# Minibinder mutants against a bacterial pyridoxamine 5'-phosphate oxidase N-terminal domain-containing protein

Target sequence: MTAKLKKEIFAYFKQTQPVYLATNDGNEPRVRPVTLIWFEEKFWIATGSSDAKVKQLFSNDNIEFCLPIKDDKNMGYIRGAGIAEIMEDLVTRTKIADNIEFIKHFWQDPSDPDFVLLHIDLQEIEYLPIGQMLATRMKI

Starting binder sequence: MKTIKERFEELAENFSQERLNELMARISQYKTQEEIEAFLRNMSDDELEAVHVQAIQLFMLGENSELLYMAMDAVKAVQKERQ

In silico complex, binder last:
Amino acid sequence: MTAKLKKEIFAYFKQTQPVYLATNDGNEPRVRPVTLIWFEEKFWIATGSSDAKVKQLFSNDNIEFCLPIKDDKNMGYIRGAGIAEIMEDLVTRTKIADNIEFIKHFWQDPSDPDFVLLHIDLQEIEYLPIGQMLATRMKI
Amino acid sequence: MKTIKERFEELAENFSQERLNELMARISQYKTQEEIEAFLRNMSDDELEAVHVQAIQLFMLGENSELLYMAMDAVKAVQKERQ
Repeated sequence: MTAKLKKEIFAYFKQTQPVYLATNDGNEPRVRPVTLIWFEEKFWIATGSSDAKVKQLFSNDNIEFCLPIKDDKNMGYIRGAGIAEIMEDLVTRTKIADNIEFIKHFWQDPSDPDFVLLHIDLQEIEYLPIGQMLATRMKI
Repeated sequence: MKTIKERFEELAENFSQERLNELMARISQYKTQEEIEAFLRNMSDDELEAVHVQAIQLFMLGENSELLYMAMDAVKAVQKERQ
């Protein structure tokens, strides 16, 4: 991926934003909205320990998210594929919880066992620029 | 402490979606956190928790507005006043 294209694509990522996350439940795909966190040049997701995606990720850590993008007239998307890693490190969980505003409403204490933090090791992007007919898939 | 799932389950058992929609519609008419707090001071503890959990659910479903953050913060402020 060229530096110019990477800058163009990554300009769409906000500190927090909704995306659709795909996971694997055996041979069955599952998808739901999640809040994608972009912080310190890394991707994160916070979720509850009882959420079905947590068990699914223990079995198969491959994921893909889809971020729809649009302007007034046209649409596109960014699909990010990679590996989800559960972060057990309290230092990391505390840093994310302290800097990402919505987390305190879900979990007041970063040591709460219901607070599960995922790091997304993004390996591949598929990018459909707004108003274009063809997407390009590229490795990171 | 209750898990997020337990909080959602309790909300679903104790409040109708119509009631929650009415509360959230009233909150959406305000422009500042202080106005929302004033409205929320008339609520029971159960209603405050219901507003909070409904706001959390809307956030999970992709609503990421300043109003939603103000509503969540207003609930916490009123709850703290009652401690």

Every structure and binding outcome here comes from computation, not from experiment.

## Alanine in place of Ile56

Once alanine replaces the binder's Ile56, the predicted interaction weakens. Ile56, in helix 4, rests against the target's His105 and Phe106. The mutant cannot be placed reliably, perhaps because a methyl group is too short to cover these rings.

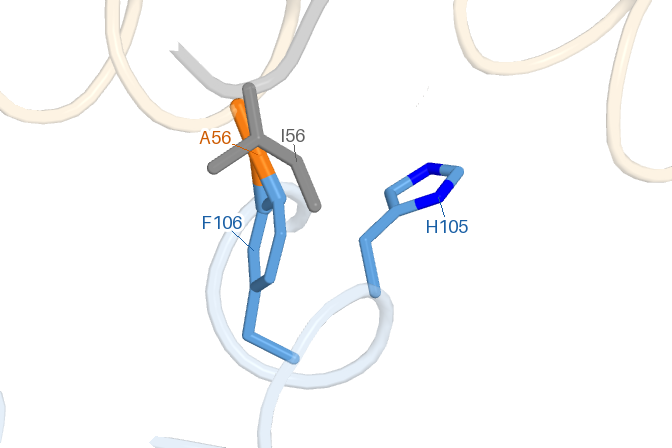
Alanine in place of Ile56 near target His105 and Phe106, with the old side chain gray, the new one orange and target residues blue. Dashes in these pictures mark polar contacts in a single prediction; the discussion ignores those that don't recur across predictions.

## Lysine in place of Thr3, valine in place of Ile56, leucine in place of Phe59

This mutant is expected to come out behind the running best, still the starting design. Originally, Thr3 touches target Asp114, Ile56 meets His105 and Phe106, and Phe59 lies against Thr35, Phe102 and Phe106. No dependable complex emerges. Shrinking both helix 4 residues may cost nonpolar contact, but no mutation is isolated.

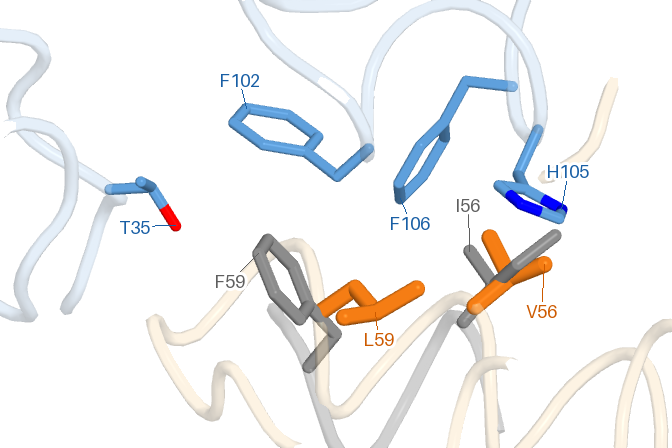
Leucine in place of Phe59 and valine in place of Ile56, with target Thr35, Phe102, His105 and Phe106.

## Glutamine in place of Phe59

The change to glutamine at binder position 59 hurts predicted binding and leaves the pose uncertain. A polar amide is probably a poor substitute for an aromatic ring nestled against the target's Phe102 and Phe106.

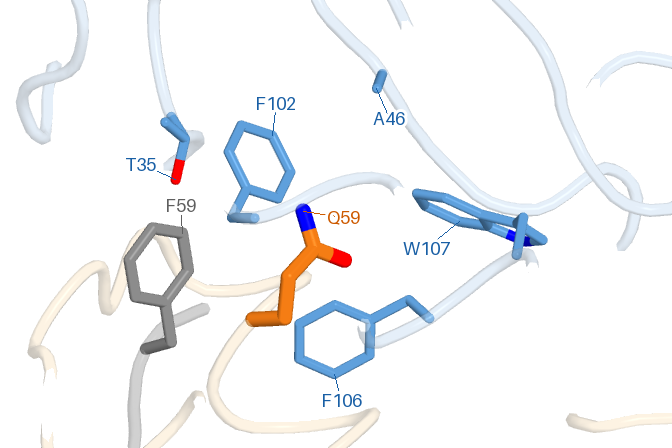
Glutamine in place of Phe59, with target Thr35, Ala46, Phe102, Phe106 and Trp107.

## Glutamine in place of Asn64

Against the target, the Gln64 mutant is predicted to perform far better than the running best, and it takes over. In this binder loop, asparagine hydrogen-bonds to the backbone of target Thr16. Glutamine instead rests on Pro18 and hydrogen-bonds to Thr35. Its extra methylene plausibly lets the amide reach a new partner while adding contact with the proline ring.

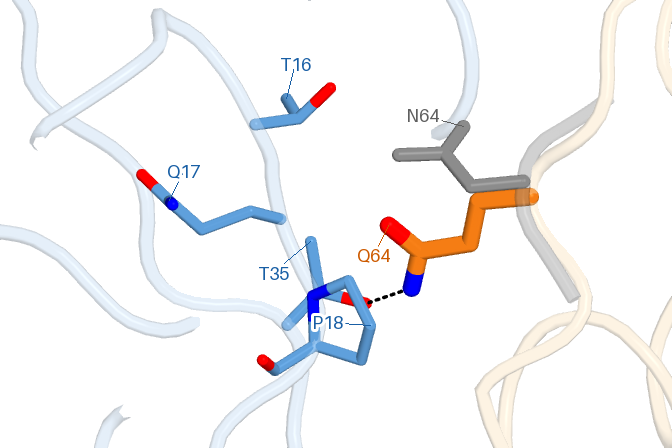
Glutamine in place of Asn64, with target Thr16, Gln17, Pro18 and Thr35.

## Glutamine in place of Lys5

For glutamine at binder position 5, the computed consequence is a large loss. Lys5, in helix 1, only grazes target Ser50, and glutamine finds no lasting partner. The pose shifts: binder Thr3 leaves Asp114 and Ile4 leaves Phe106, while Leu61 meets Pro33. The lysine's faint contact does not explain so large an effect.

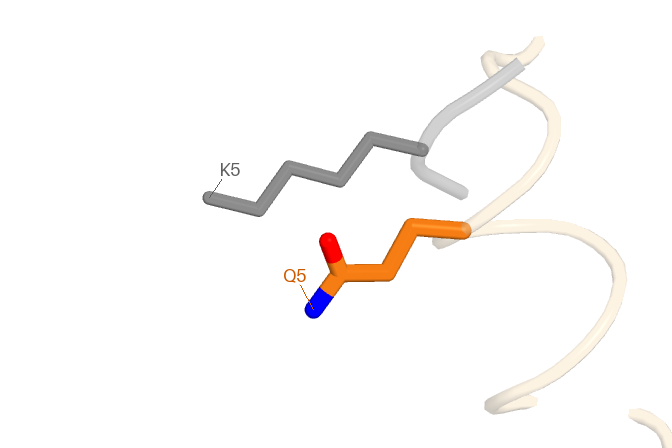
Glutamine in place of Lys5, with the old binder laid onto the new pose and no target residue close enough to draw.

## Glutamine in place of Tyr69

The Gln69 mutant is expected to lose much of the running best's affinity. Tyr69, in binder helix 5, lies against target Glu101 and Phe102. With glutamine the complex is unresolved, suggesting that the broad ring helps seat this helix.

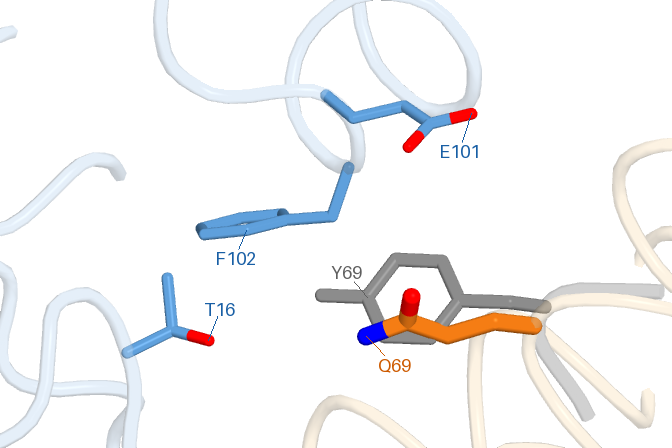
Glutamine in place of Tyr69, with target Thr16, Glu101 and Phe102.

## Methionine in place of Ile56

Once methionine occupies binder position 56, the modelled interaction strengthens, giving a new running best. Isoleucine touches target His105 and Phe106, methionine only Phe106. Elsewhere, binder Ile4 gains Gly48, His52 switches its hydrogen bond from His105's side chain to its backbone, and Lys76 bonds to Lys104's backbone. Binder Arg7 loses its bond to His105's backbone, and Asp73 its salt bridge with Lys104. A flexible, unbranched nonpolar chain may let the interface settle more comfortably.

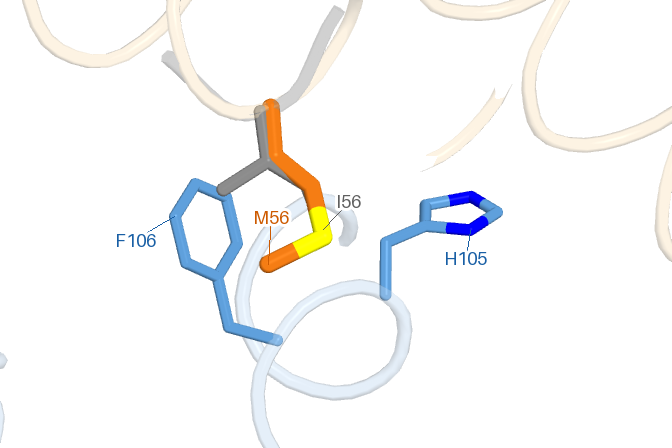
Methionine in place of Ile56, with target His105 and Phe106.

## Tyrosine in place of Phe39

Tyrosine at binder position 39 should come out about level with the running best in predicted binding, and it is not adopted. Neither ring at this helix 3 position has a lasting target contact.

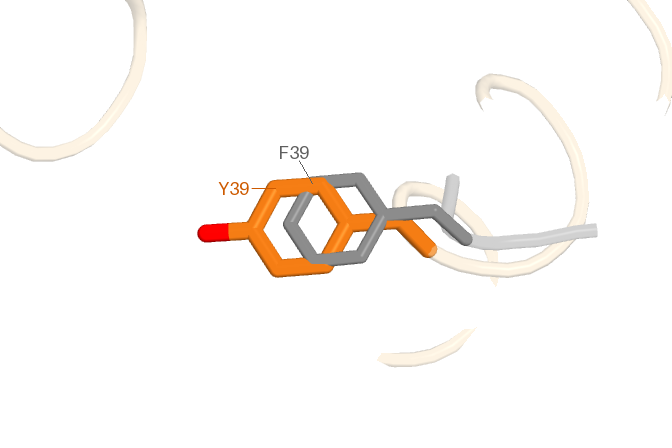
Tyrosine in place of Phe39, with no target residue close enough to draw.

## Valine in place of Phe39

The change to valine is roughly neutral for computed binding, so binder Phe39 stays. Valine also makes no persistent target contact, which probably explains why size matters little here.

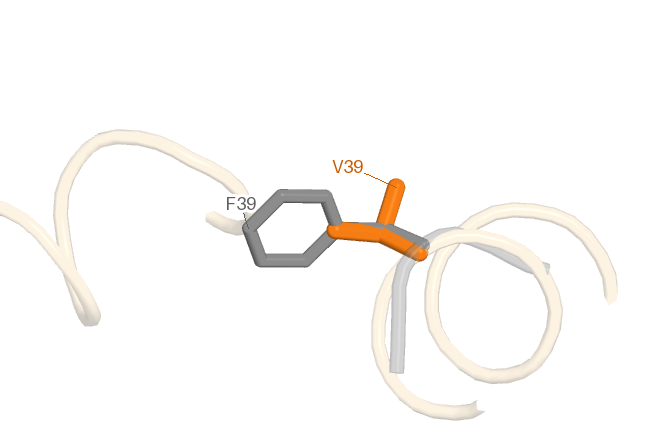
Valine in place of Phe39, with no target residue close enough to draw.

## Alanine in place of Lys5

In the prediction, the Ala5 mutant performs far worse than the running best. Binder Lys5 now rests on target Ser50, and alanine yields no trustworthy pose. Given the glutamine result, lysine's length or positive charge may matter, though the contacts cannot say which.

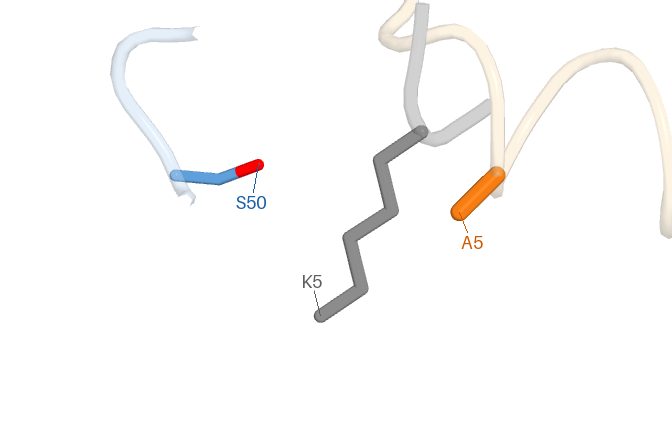
Alanine in place of Lys5 near target Ser50, with the mutant laid onto the earlier design's pose.

## Lysine in place of Arg26, isoleucine in place of Leu68, serine in place of Asp73

The predicted consequence for complex formation is a gain, and these mutations all carry forward. Binder positions 26 and 68 have no sustained target contact before or after. Asp73, in helix 5, hydrogen-bonds to target His105 but sits near the likewise negative Glu101; serine merely brushes both. Relief of that repulsion is a plausible cause, although serine is not tested alone.

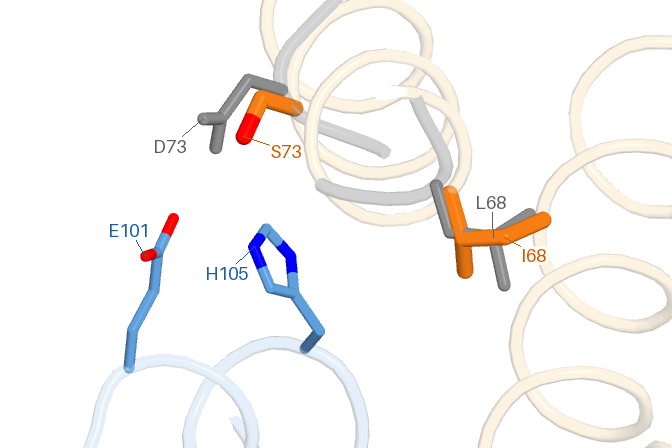
Serine in place of Asp73 and isoleucine in place of Leu68, with target Glu101 and His105.

## Leucine in place of Lys5, tryptophan in place of Met56 and Met60

This mutant is predicted to lose affinity sharply, and it has no reliable pose. In the running best, Lys5 meets target Ser50 and both methionines lie against Phe106. The bulky indoles may crowd that ring, but removing Lys5 could be enough to account for the loss.

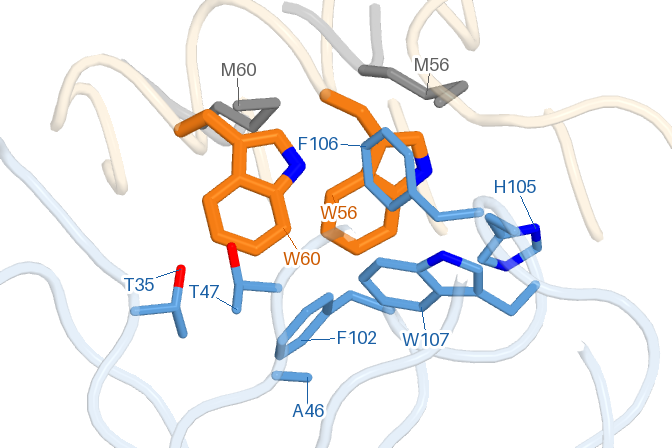
Tryptophan in place of Met60 and Met56, with target Thr35, Ala46, Thr47, Phe102, His105, Phe106 and Trp107.

## Leucine in place of Ile4, glutamine in place of Met56, histidine in place of Tyr69

Once these mutations enter the binder, the predicted interaction weakens greatly. Leu4 keeps isoleucine's contact with target Phe106 and its backbone hydrogen bond to Asp114, but loses Gly48 and Trp107. Gln56 stays on Phe106 and bonds to His105's backbone, while binder His52 loses its bond there. His69 gives up Glu101 and Phe102 and only skims His105. Reduced packing may be responsible, but the effects cannot be separated.

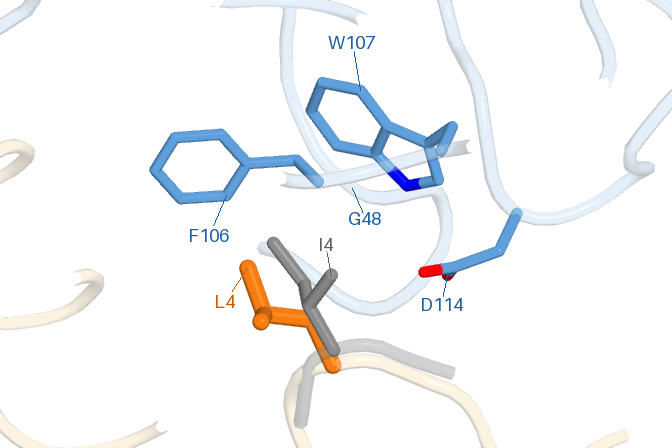
Leucine in place of Ile4, with target Gly48, Phe106, Trp107 and Asp114.

## Alanine in place of Tyr69

Alanine at binder position 69 is expected to come out behind the running best. Tyrosine's contacts with target Glu101 and Phe102 vanish, and binder Lys5 leaves Ser50. New contacts from binder Arg7 and His52 to His105 apparently do not make up for the missing ring.

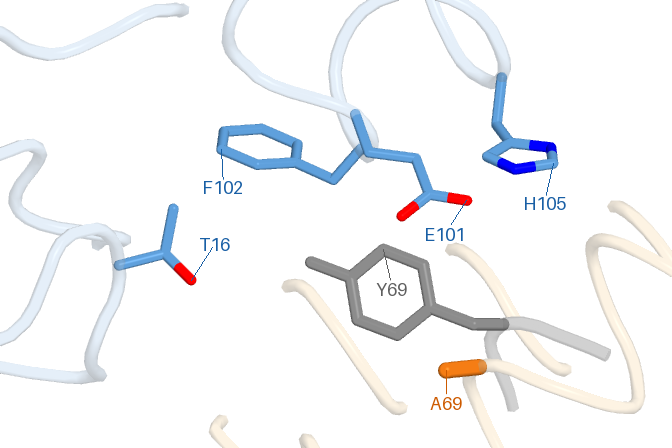
Alanine in place of Tyr69, with target Thr16, Glu101, Phe102 and His105.

## Tyrosine in place of Phe39 and Gln54, glutamate in place of Lys76

This combined change helps predicted binding and becomes the running best. Binder positions 39 and 54 hold no regular target contact either way. In helix 5, Glu76 loses lysine's bond to the backbone of target Lys104 but still touches and hydrogen-bonds to His105. Binder Tyr69 gains His105, while His52 loses its bond to that residue's backbone. A carboxylate may suit the neighboring histidine and lysine, though its contribution is not isolated.

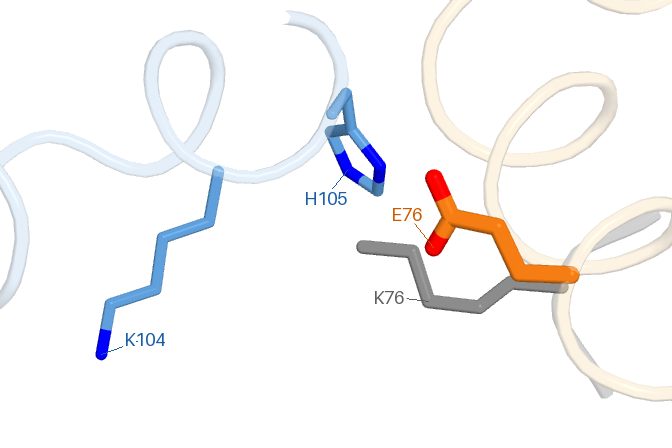
Glutamate in place of Lys76, with target Lys104 and His105.

## Valine in place of Arg7, leucine in place of Tyr69, arginine in place of Ser73

Against the target, this mutant is modelled as performing worse than the running best. Val7 loses arginine's glancing contact with target Phe106. Leu69 only brushes Glu101 and His105, whereas tyrosine lies against both and Phe102. Arg73 turns serine's light touch on Glu101 into a salt bridge, but that may not offset the lost aromatic packing.

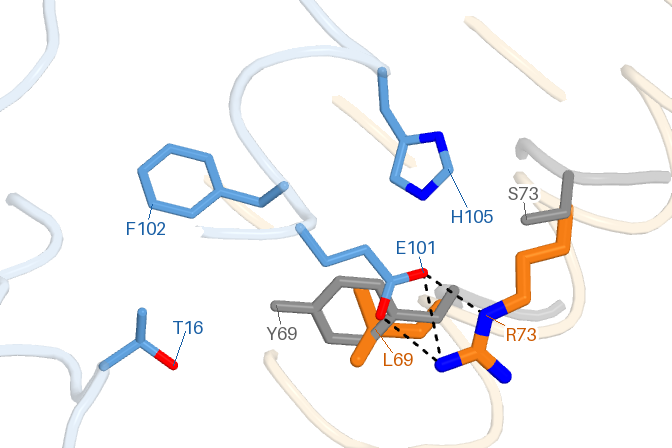
Leucine in place of Tyr69 and arginine in place of Ser73, with target Thr16, Glu101, Phe102 and His105.

## Leucine in place of Ile4, isoleucine in place of Met56, leucine in place of Glu76

The computed consequence of these mutations is a large loss. Leu4 gives up target Gly48 but keeps Phe106, Trp107 and Asp114. Ile56 touches His105 as well as Phe106. Leu76 rests on Lys104 and His105 but cannot supply glutamate's hydrogen bond. Binder Tyr69 leaves His105, while Arg7 and His52 gain bonds to the target. Reversing the earlier methionine gain may contribute, but no single cause is established.

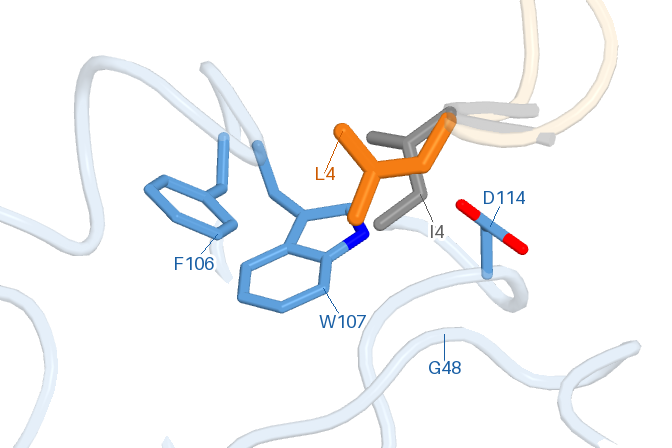
Leucine in place of Ile4, with target Gly48, Phe106, Trp107 and Asp114.

## What this target wants from a binder

The overall best design carries Lys26, Tyr39, Tyr54, Met56, Gln64, Ile68, Ser73 and Glu76. Its interface is modelled confidently, and its predicted binding is far better than the starting design's.

Final binder sequence: MKTIKERFEELAENFSQERLNELMAKISQYKTQEEIEAYLRNMSDDELEAVHVYAMQLFMLGEQSELIYMAMSAVEAVQKERQ

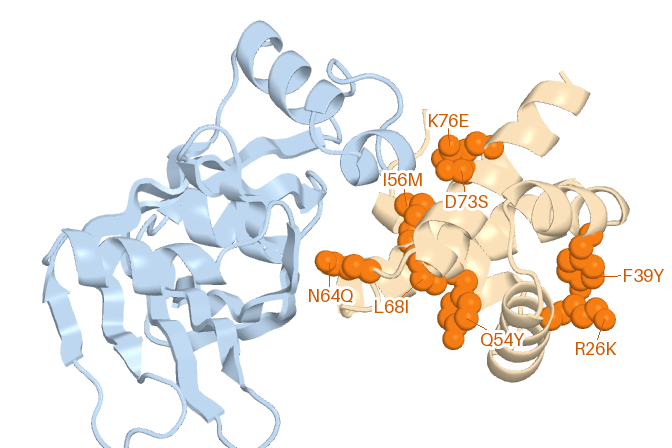
The whole final complex, with the target pale blue, the binder pale orange and side chains that differ from the start as orange spheres.

The predictions favor nonpolar cover for the target helix bearing Phe102, His105 and Phe106. Binder Ile4, Met56, Phe59 and Met60 gather around Phe106, Tyr69 spans Glu101, Phe102 and His105, and Met72 lies on His105. Flexible methionine is preferred at position 56, and aromatic rings at 59 and 69.

Around this core, they favor glutamine at 64 to reach target Pro18 and Thr35, and lysine at 5 beside Ser50. Small, neutral Ser73 near Glu101 and hydrogen-bonding Glu76 at His105 also appear suitable, though both arrive with other mutations. Position 39 tolerates each substitution tried.

The predictions argue against replacing Lys5, shortening position 56, or putting smaller or more polar side chains at 59 and 69. Leucine at 4 and tryptophans at 56 and 60 also look best avoided, on the weaker evidence of combined mutants.